Mutating a minibinder against a Shewanella MBL fold metallo-hydrolase

The target was an MBL fold metallo-hydrolase from Shewanella, or possibly one domain of it.

Target sequence: MNEKATQKKALPVITYDKGLKIHFNNQVLELIHLGPGHTDGDTLVLWQDRKLVHMGDLFFKDRFPFIDLDHGGSVIGYRDNVAAVLELIDQDTLVIPGHGELANKADLLRFKHMLDDCINWMKEGKQRGMTLEQMQATELPQAWREWGWQFIPKERWVKTLYQGLTEE

Starting minibinder sequence: QAFFFDLEEYFRNLREAAERISDDDEEDFEMLDFFAAFVAFFLSKTDNREELREFRKYFRKFMRELRRKRRQ

Predicted complex (target, then binder):
Amino acid sequence: MNEKATQKKALPVITYDKGLKIHFNNQVLELIHLGPGHTDGDTLVLWQDRKLVHMGDLFFKDRFPFIDLDHGGSVIGYRDNVAAVLELIDQDTLVIPGHGELANKADLLRFKHMLDDCINWMKEGKQRGMTLEQMQATELPQAWREWGWQFIPKERWVKTLYQGLTEE
Amino acid sequence: QAFFFDLEEYFRNLREAAERISDDDEEDFEMLDFFAAFVAFFLSKTDNREELREFRKYFRKFMRELRRKRRQ
């Protein structure tokens, strides 16, 4: 069994696997692409030892996200990317959102719960045959009613859910 | 339009993270520099020169603050 690899204090070493790894001193910076989310090209940046992750537009702290369906984004893919990051980090990990204050795993988990609840809410409405306009007139689940904001108000978020979950 | 995150918030958050993680270890400051650079490289899907110029402005400010802390 090998001890921890001895790292050099020289130039970064770049390797490739399911992303890019940059080895610098005793640390690794990892760039990871998990699949379509906000667009089809989202990339996460993770610092080794799970101290810090930058989620870019895959995390909007306490507000509805923009998911760019026209440029390869996916509602389900977005939720799955968030879920995947939750599995990669722990309670001590600092999480930088695309919008909002510095966050942690609990904040990201709350965001994932919002995605799950809103997705299920939309699926239930579609099962009852509701139109987009009817869903926009329906209140969101109570926990998420204050999550609309200047760029993504409720009606736009509901439209994104409706359009993003219509395929198949 | 694929890029919505606020650079001012980003660099403020990165500075706060650095303060919580770093115990003035030079390796941590150098890694945060690489972290910021790669965030810009991989999140920039735009040829928008204004967004790139704004990034460089906040990046320089961030780097000056890191260097000032080292001199303490």

Every structure and binding outcome described here was computed, not measured.

The first mutant had glutamine in place of the binder's Glu9, and the model suggested that affinity stayed about where it was. In helix 1, the glutamate had hydrogen-bonded to the backbone of target Gly100, whereas glutamine rested against Gly100 and Glu101. Binder Phe4 also lost contacts, at no evident net cost. The starting design remained the current lead.

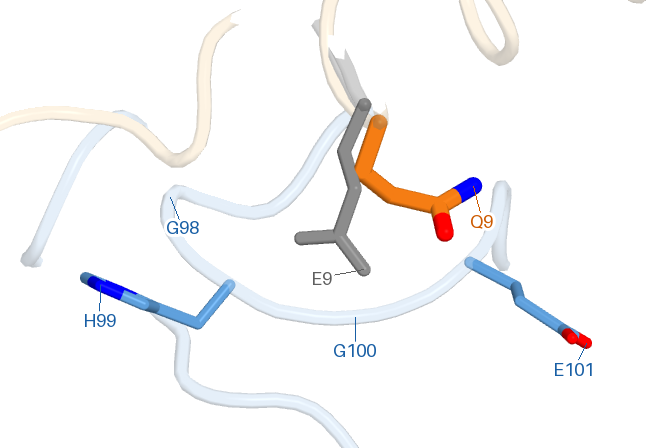
Glutamine (orange) in place of binder Glu9 (gray), with target Gly98, His99, Gly100 and Glu101 in blue. Throughout, dashed lines are the polar contacts of just the one model drawn; the text goes by what most predictions agree on, which may be fewer bonds.

Following the introduction of tryptophan in place of Ala17 in helix 1, predicted binding was reduced. Alanine had nestled against the target's Leu52 and Leu102, and the mutant could not be placed reliably on the target. The large indole ring probably lacked room there.

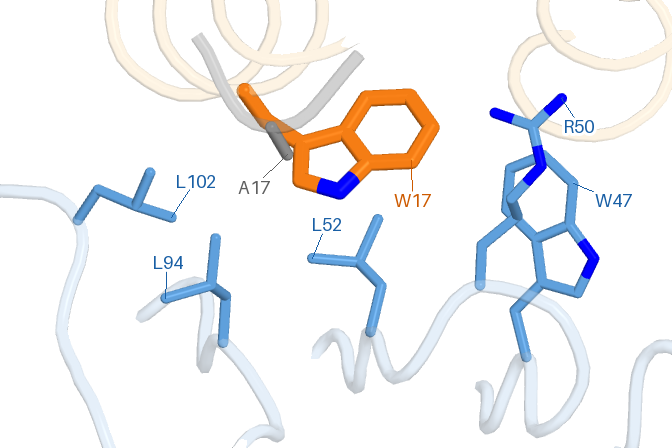
Tryptophan in place of binder Ala17, near target Trp47, Leu52, Leu94 and Leu102.

With leucine in place of the binder's Gln1, predicted affinity held about steady. This loop residue had only grazed target Phe66, and leucine found no lasting partner. Binder Phe4 and Phe38 lost touch with target His99 and Leu29, respectively, and the mutation was not kept.

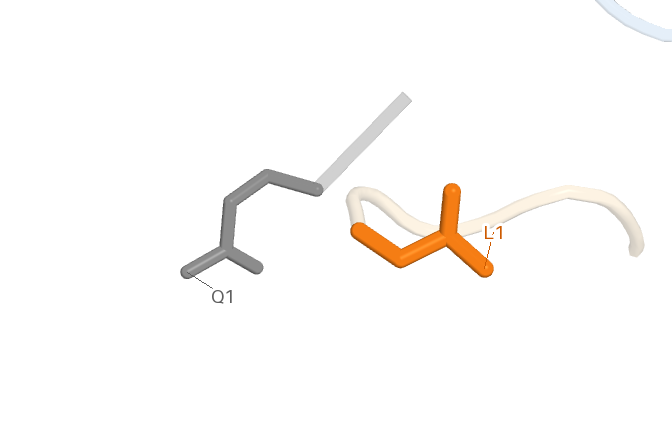
Leucine in place of binder Gln1, with no target residue near enough to show.

The model suggested that methionine in place of Asn13, in helix 1, left affinity lower than before. Asparagine had lain against target Ile96, Glu101 and Leu102 while hydrogen-bonding to the backbone of Gly100 and Leu102. Methionine has no side-chain amide to make those bonds, which may explain why the mutant's binding position was uncertain.

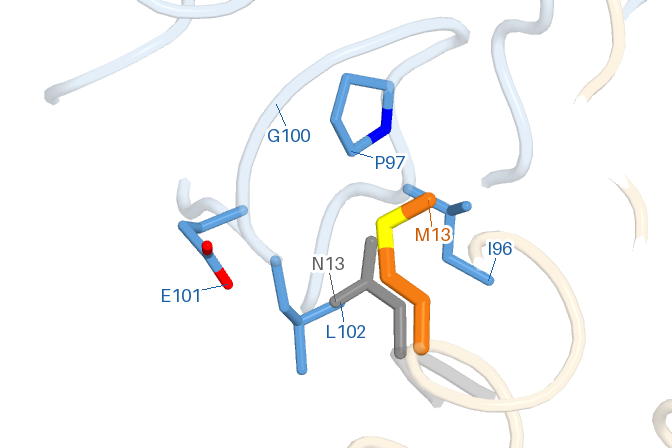
Methionine in place of binder Asn13, near target Ile96, Gly100, Glu101 and Leu102.

After leucine was put in place of the same Asn13, computed binding was reduced, again without a dependable model of the complex. Leucine is close to asparagine in size but nonpolar. Together, the two mutants implied that this stretch of target backbone needed a hydrogen-bonding partner.

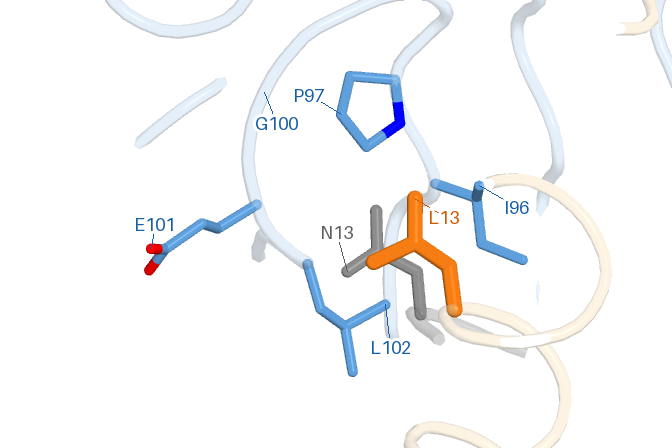
Leucine in place of binder Asn13, near target Ile96, Gly100, Glu101 and Leu102.

With glycine in place of the binder's Ala17, predicted affinity fell sharply, and no trustworthy binding position emerged. Glycine removed the methyl group that had met target Leu52 and Leu102, and its flexibility may also have loosened helix 1.

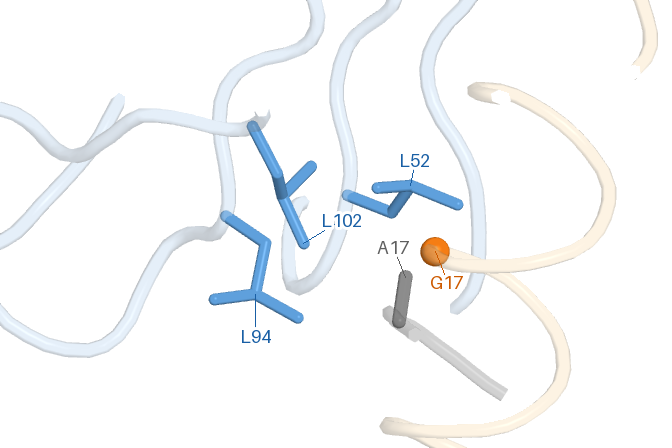
Glycine in place of binder Ala17, near target Leu52, Leu94 and Leu102.

The next mutant combined glutamine in place of Glu9 with alanine in place of Phe38, and the model suggested higher affinity. Glutamine again traded a hydrogen bond for contact with target Gly100 and Glu101. In helix 2, Phe38 had touched target Ile22, Leu29 and Leu31, whereas alanine met Leu31 and Val45. Binder Tyr10 gained a hydrogen bond to target His54, and binder Phe5 and Ile21 reached target Asp57 and Arg50, respectively, although binder Phe4 stopped resting against target His99.

A smaller side chain may have let the helices settle better. The glutamine alone had made little difference, but the alanine was never tested alone, so the gain belonged to the pair. This mutant became the current lead.

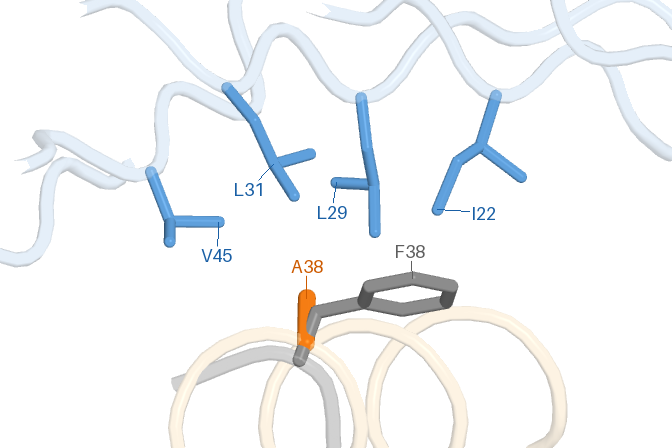
Alanine in place of binder Phe38, near target Ile22, Leu29, Leu31 and Val45.

Following the introduction of tyrosine in place of the binder's new Gln9, predicted binding was reduced. Both side chains touched target Gly100 and Glu101, but a hydrogen bond between the backbones of binder Asp6 and target Gly98 disappeared. The bulky ring may have displaced the neighboring binder loop.

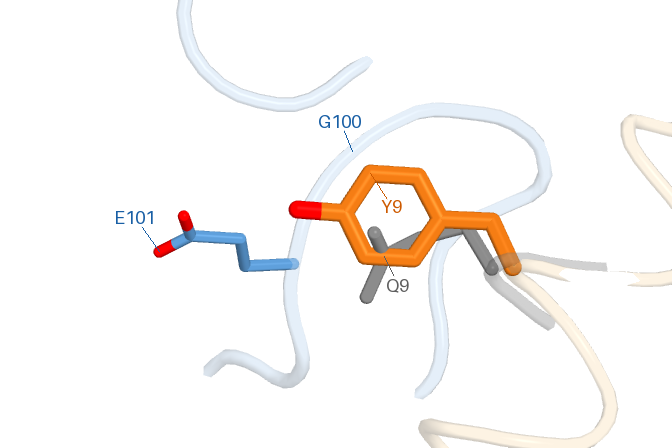
Tyrosine in place of binder Gln9, beside target Gly100 and Glu101.

With valine in place of Met31 and glycine in place of Val39, both in helix 2, modelled affinity fell. Valine kept methionine's contacts with target Phe24, Gln27 and Trp47 but missed Leu29, while glycine gave up target Val45 and His54. The binder shifted, and its loop lost contacts with target Gly56, Asp57 and Gly98. Both mutations removed nonpolar surface, so either could have been responsible.

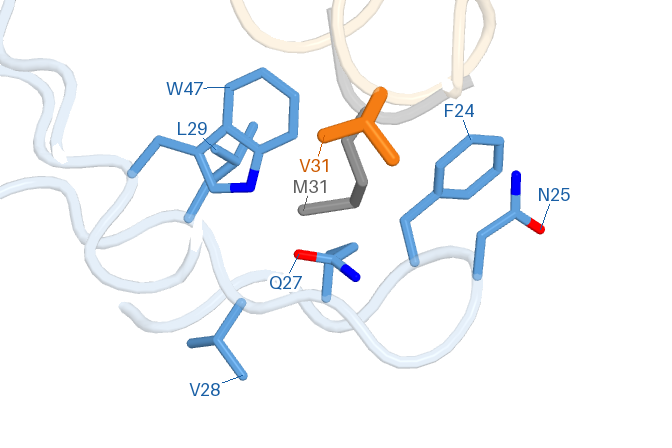
Valine in place of binder Met31, near target Phe24, Gln27, Leu29 and Trp47.

The model suggested that asparagine in place of the binder's Ala17 left affinity far lower. No convincing complex was obtained, perhaps because a polar amide was ill suited to target Leu52 and Leu102. Since tryptophan and glycine had also fared worse, the site appeared to need a small, nonpolar residue that favors a helix.

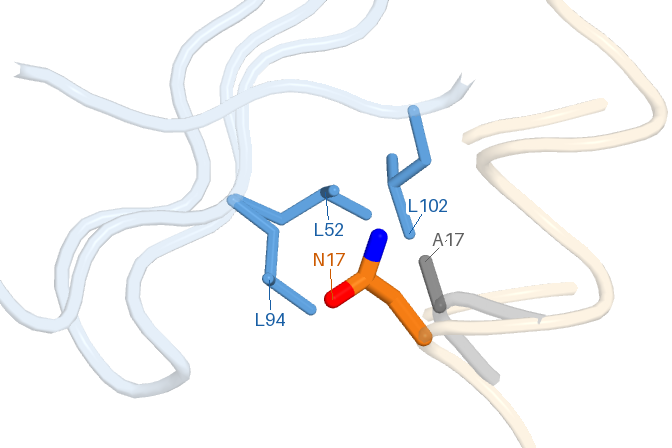
Asparagine in place of binder Ala17, overlaid on the earlier design's pose, near target Leu52, Leu94 and Leu102.

After leucine was put in place of Phe4 in the binder's loop, predicted binding was essentially unaltered. A backbone hydrogen bond to target His99 survived, while one to Asp57 and the ring's contact with target Phe66 were lost. An aromatic residue seemed dispensable here, but the current lead stood.

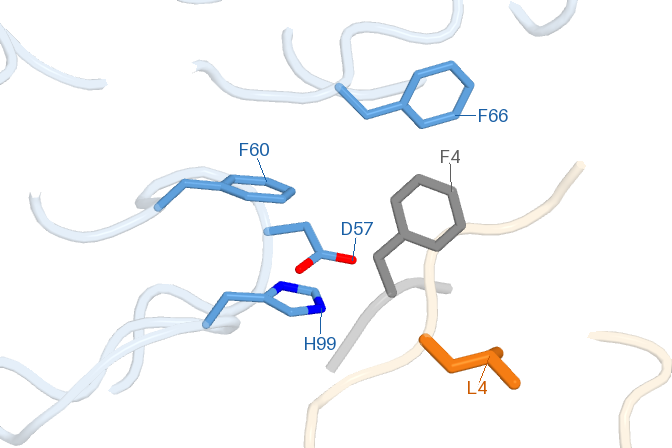
Leucine in place of binder Phe4, near target Asp57, Phe60, Phe66 and His99.

With lysine in place of the binder's Gln9, computed affinity held roughly steady. Lysine still touched target Gly100 and formed a salt bridge with Glu101. Such charge pairs often barely repay the cost of shedding water, which may have applied here. Glutamine was retained.

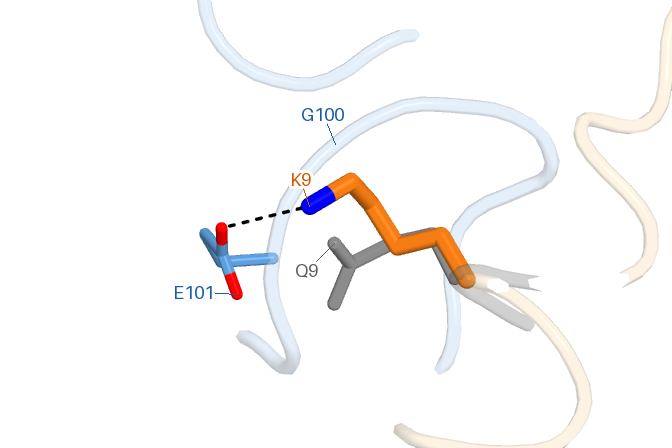
Lysine in place of binder Gln9, beside target Gly100 and Glu101.

The model suggested that isoleucine in place of Phe42, in helix 2, left affinity higher than before. Both residues lay against target Leu31 and Thr43, but binder Phe41 now reached Leu31 too. The more compact hydrophobic side chain may have allowed a closer fit, and it joined the current lead.

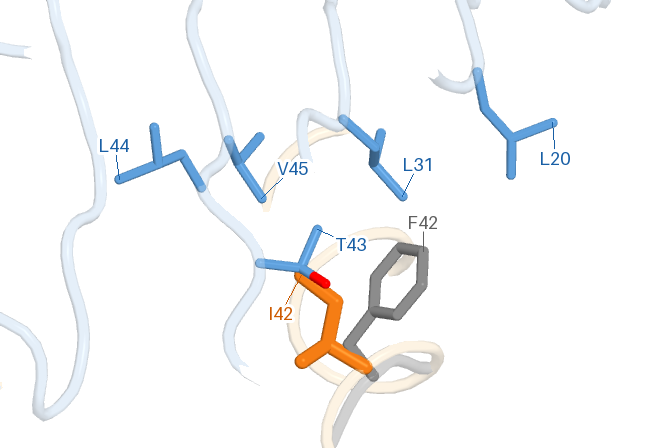
Isoleucine in place of binder Phe42, near target Leu20, Leu31, Thr43 and Val45.

Following the introduction of proline in place of the binder's Ala2, predicted binding was little changed. Neither residue engaged the target consistently from this loop position, and binder Phe34 lost its contact with target Pro12. Proline was not carried forward.

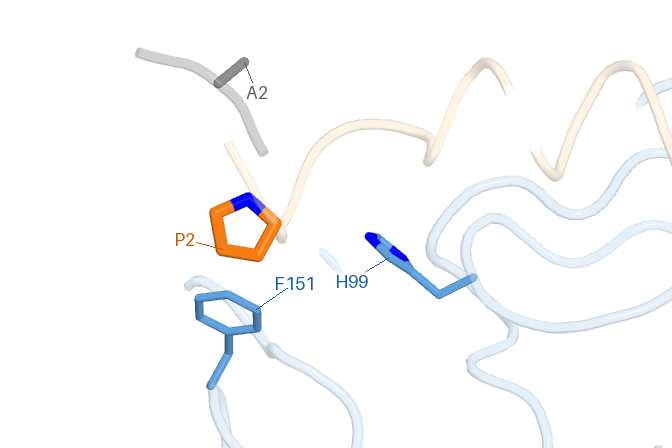
Proline in place of binder Ala2, with the old binder overlaid on the new pose, near target His99 and Phe151.

With glycine in place of the binder's Val39, this time alone, predicted affinity fell steeply. Valine's contact with target His54 vanished, as did binder Phe5's contact with that histidine and the backbone hydrogen bond between binder Asp6 and target Gly98. Glycine probably left a gap and weakened helix 2. It may thus have contributed to the earlier loss, when it accompanied valine in place of Met31.

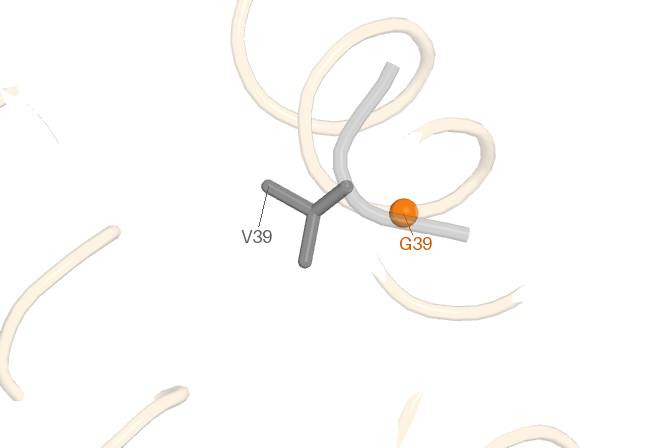
Glycine in place of binder Val39, with the old binder overlaid on the new pose and no target residue near enough to show.

The model suggested that asparagine in place of the binder's Gln9 lowered affinity. One methylene shorter, it no longer held contact with target Gly100 and Glu101. Binder Phe4 and Asp6 lost backbone hydrogen bonds to target His99 and Gly98, and binder Ile42 left target Leu31. Since glutamate, glutamine and lysine had behaved alike while tyrosine fared worse, reach and flexibility seemed to matter more than charge.

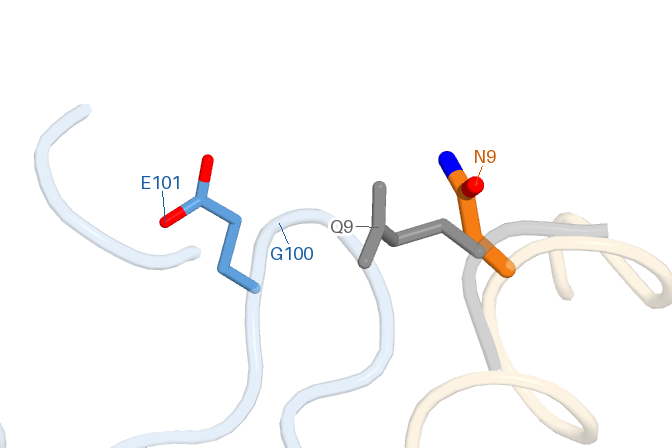
Asparagine in place of binder Gln9, beside target Gly100 and Glu101.

After phenylalanine was put in place of Ala36 in helix 2, predicted binding was enhanced. Neither residue made lasting contact with the target, and binder Phe5 lost contact with target His54, Gly56 and Asp57, so the contacts did not explain the gain. The mutant became the current lead.

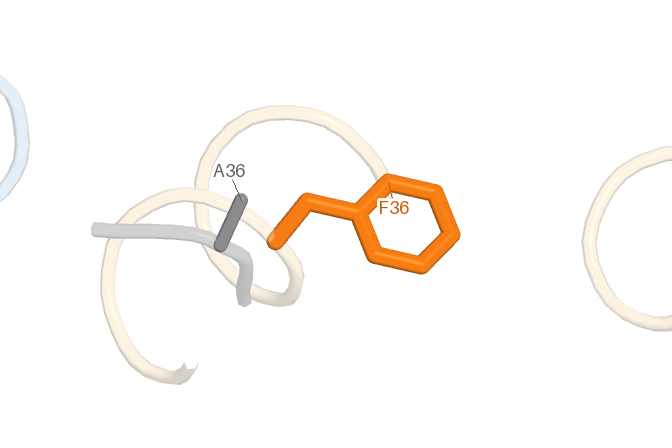
Phenylalanine in place of binder Ala36, with no target residue near enough to show.

With methionine in place of Leu43 in helix 2, modelled affinity held about steady. In the current lead, leucine had no stable target partner, whereas the longer methionine reached target His54. That contact apparently added little, and leucine stayed.

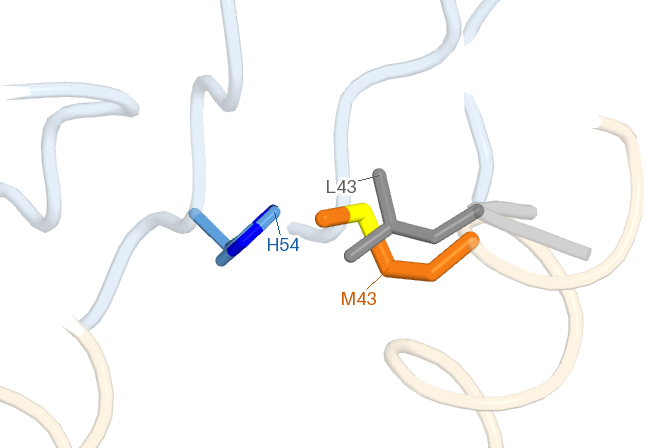
Methionine in place of binder Leu43, beside target His54.

The best design overall therefore had glutamine in place of Glu9, phenylalanine in place of Ala36, alanine in place of Phe38 and isoleucine in place of Phe42. Its predicted binding was far better than the starting design's, and its interface was modelled with confidence.

Final sequence: QAFFFDLEQYFRNLREAAERISDDDEEDFEMLDFFFAAVAFILSKTDNREELREFRKYFRKFMRELRRKRRQ

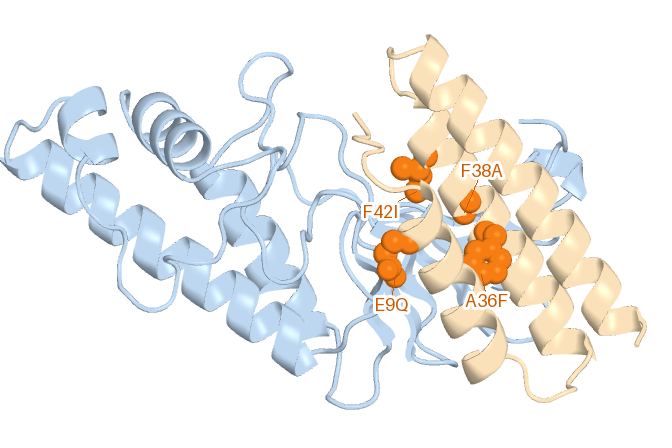
The final complex, with the target pale blue, the binder pale orange and the side chains that differ from the start as orange spheres.

In helix 1, the predictions favored an asparagine at binder position 13 to hydrogen-bond with the backbone of target Gly100 and Leu102, an alanine at 17 against Leu102, and a long, flexible polar residue at 9. Binder Tyr10, never varied, hydrogen-bonded to target His54. The binder's N-terminal loop tolerated the mutations tried and seemed less fixed: in the final model its Phe3 held the contacts with target Asp57, Phe60, Phe66 and His99 that its Phe4 had made at the start.

In helix 2, the predictions favored a hydrophobic face against the target's strands. Binder Met31 and the unvaried Phe35 covered target Leu29 and Trp47, binder Val39 met target Val45 and His54, and the compact Ala38 and Ile42 sat against target Leu31. Phenylalanine at binder position 36 was also favored, for reasons that remained unclear. The choices to avoid in the binder, according to the predictions, were glycine at 17 or 39, a bulky or polar residue at 17, a nonpolar residue at 13, and a short or aromatic side chain at 9.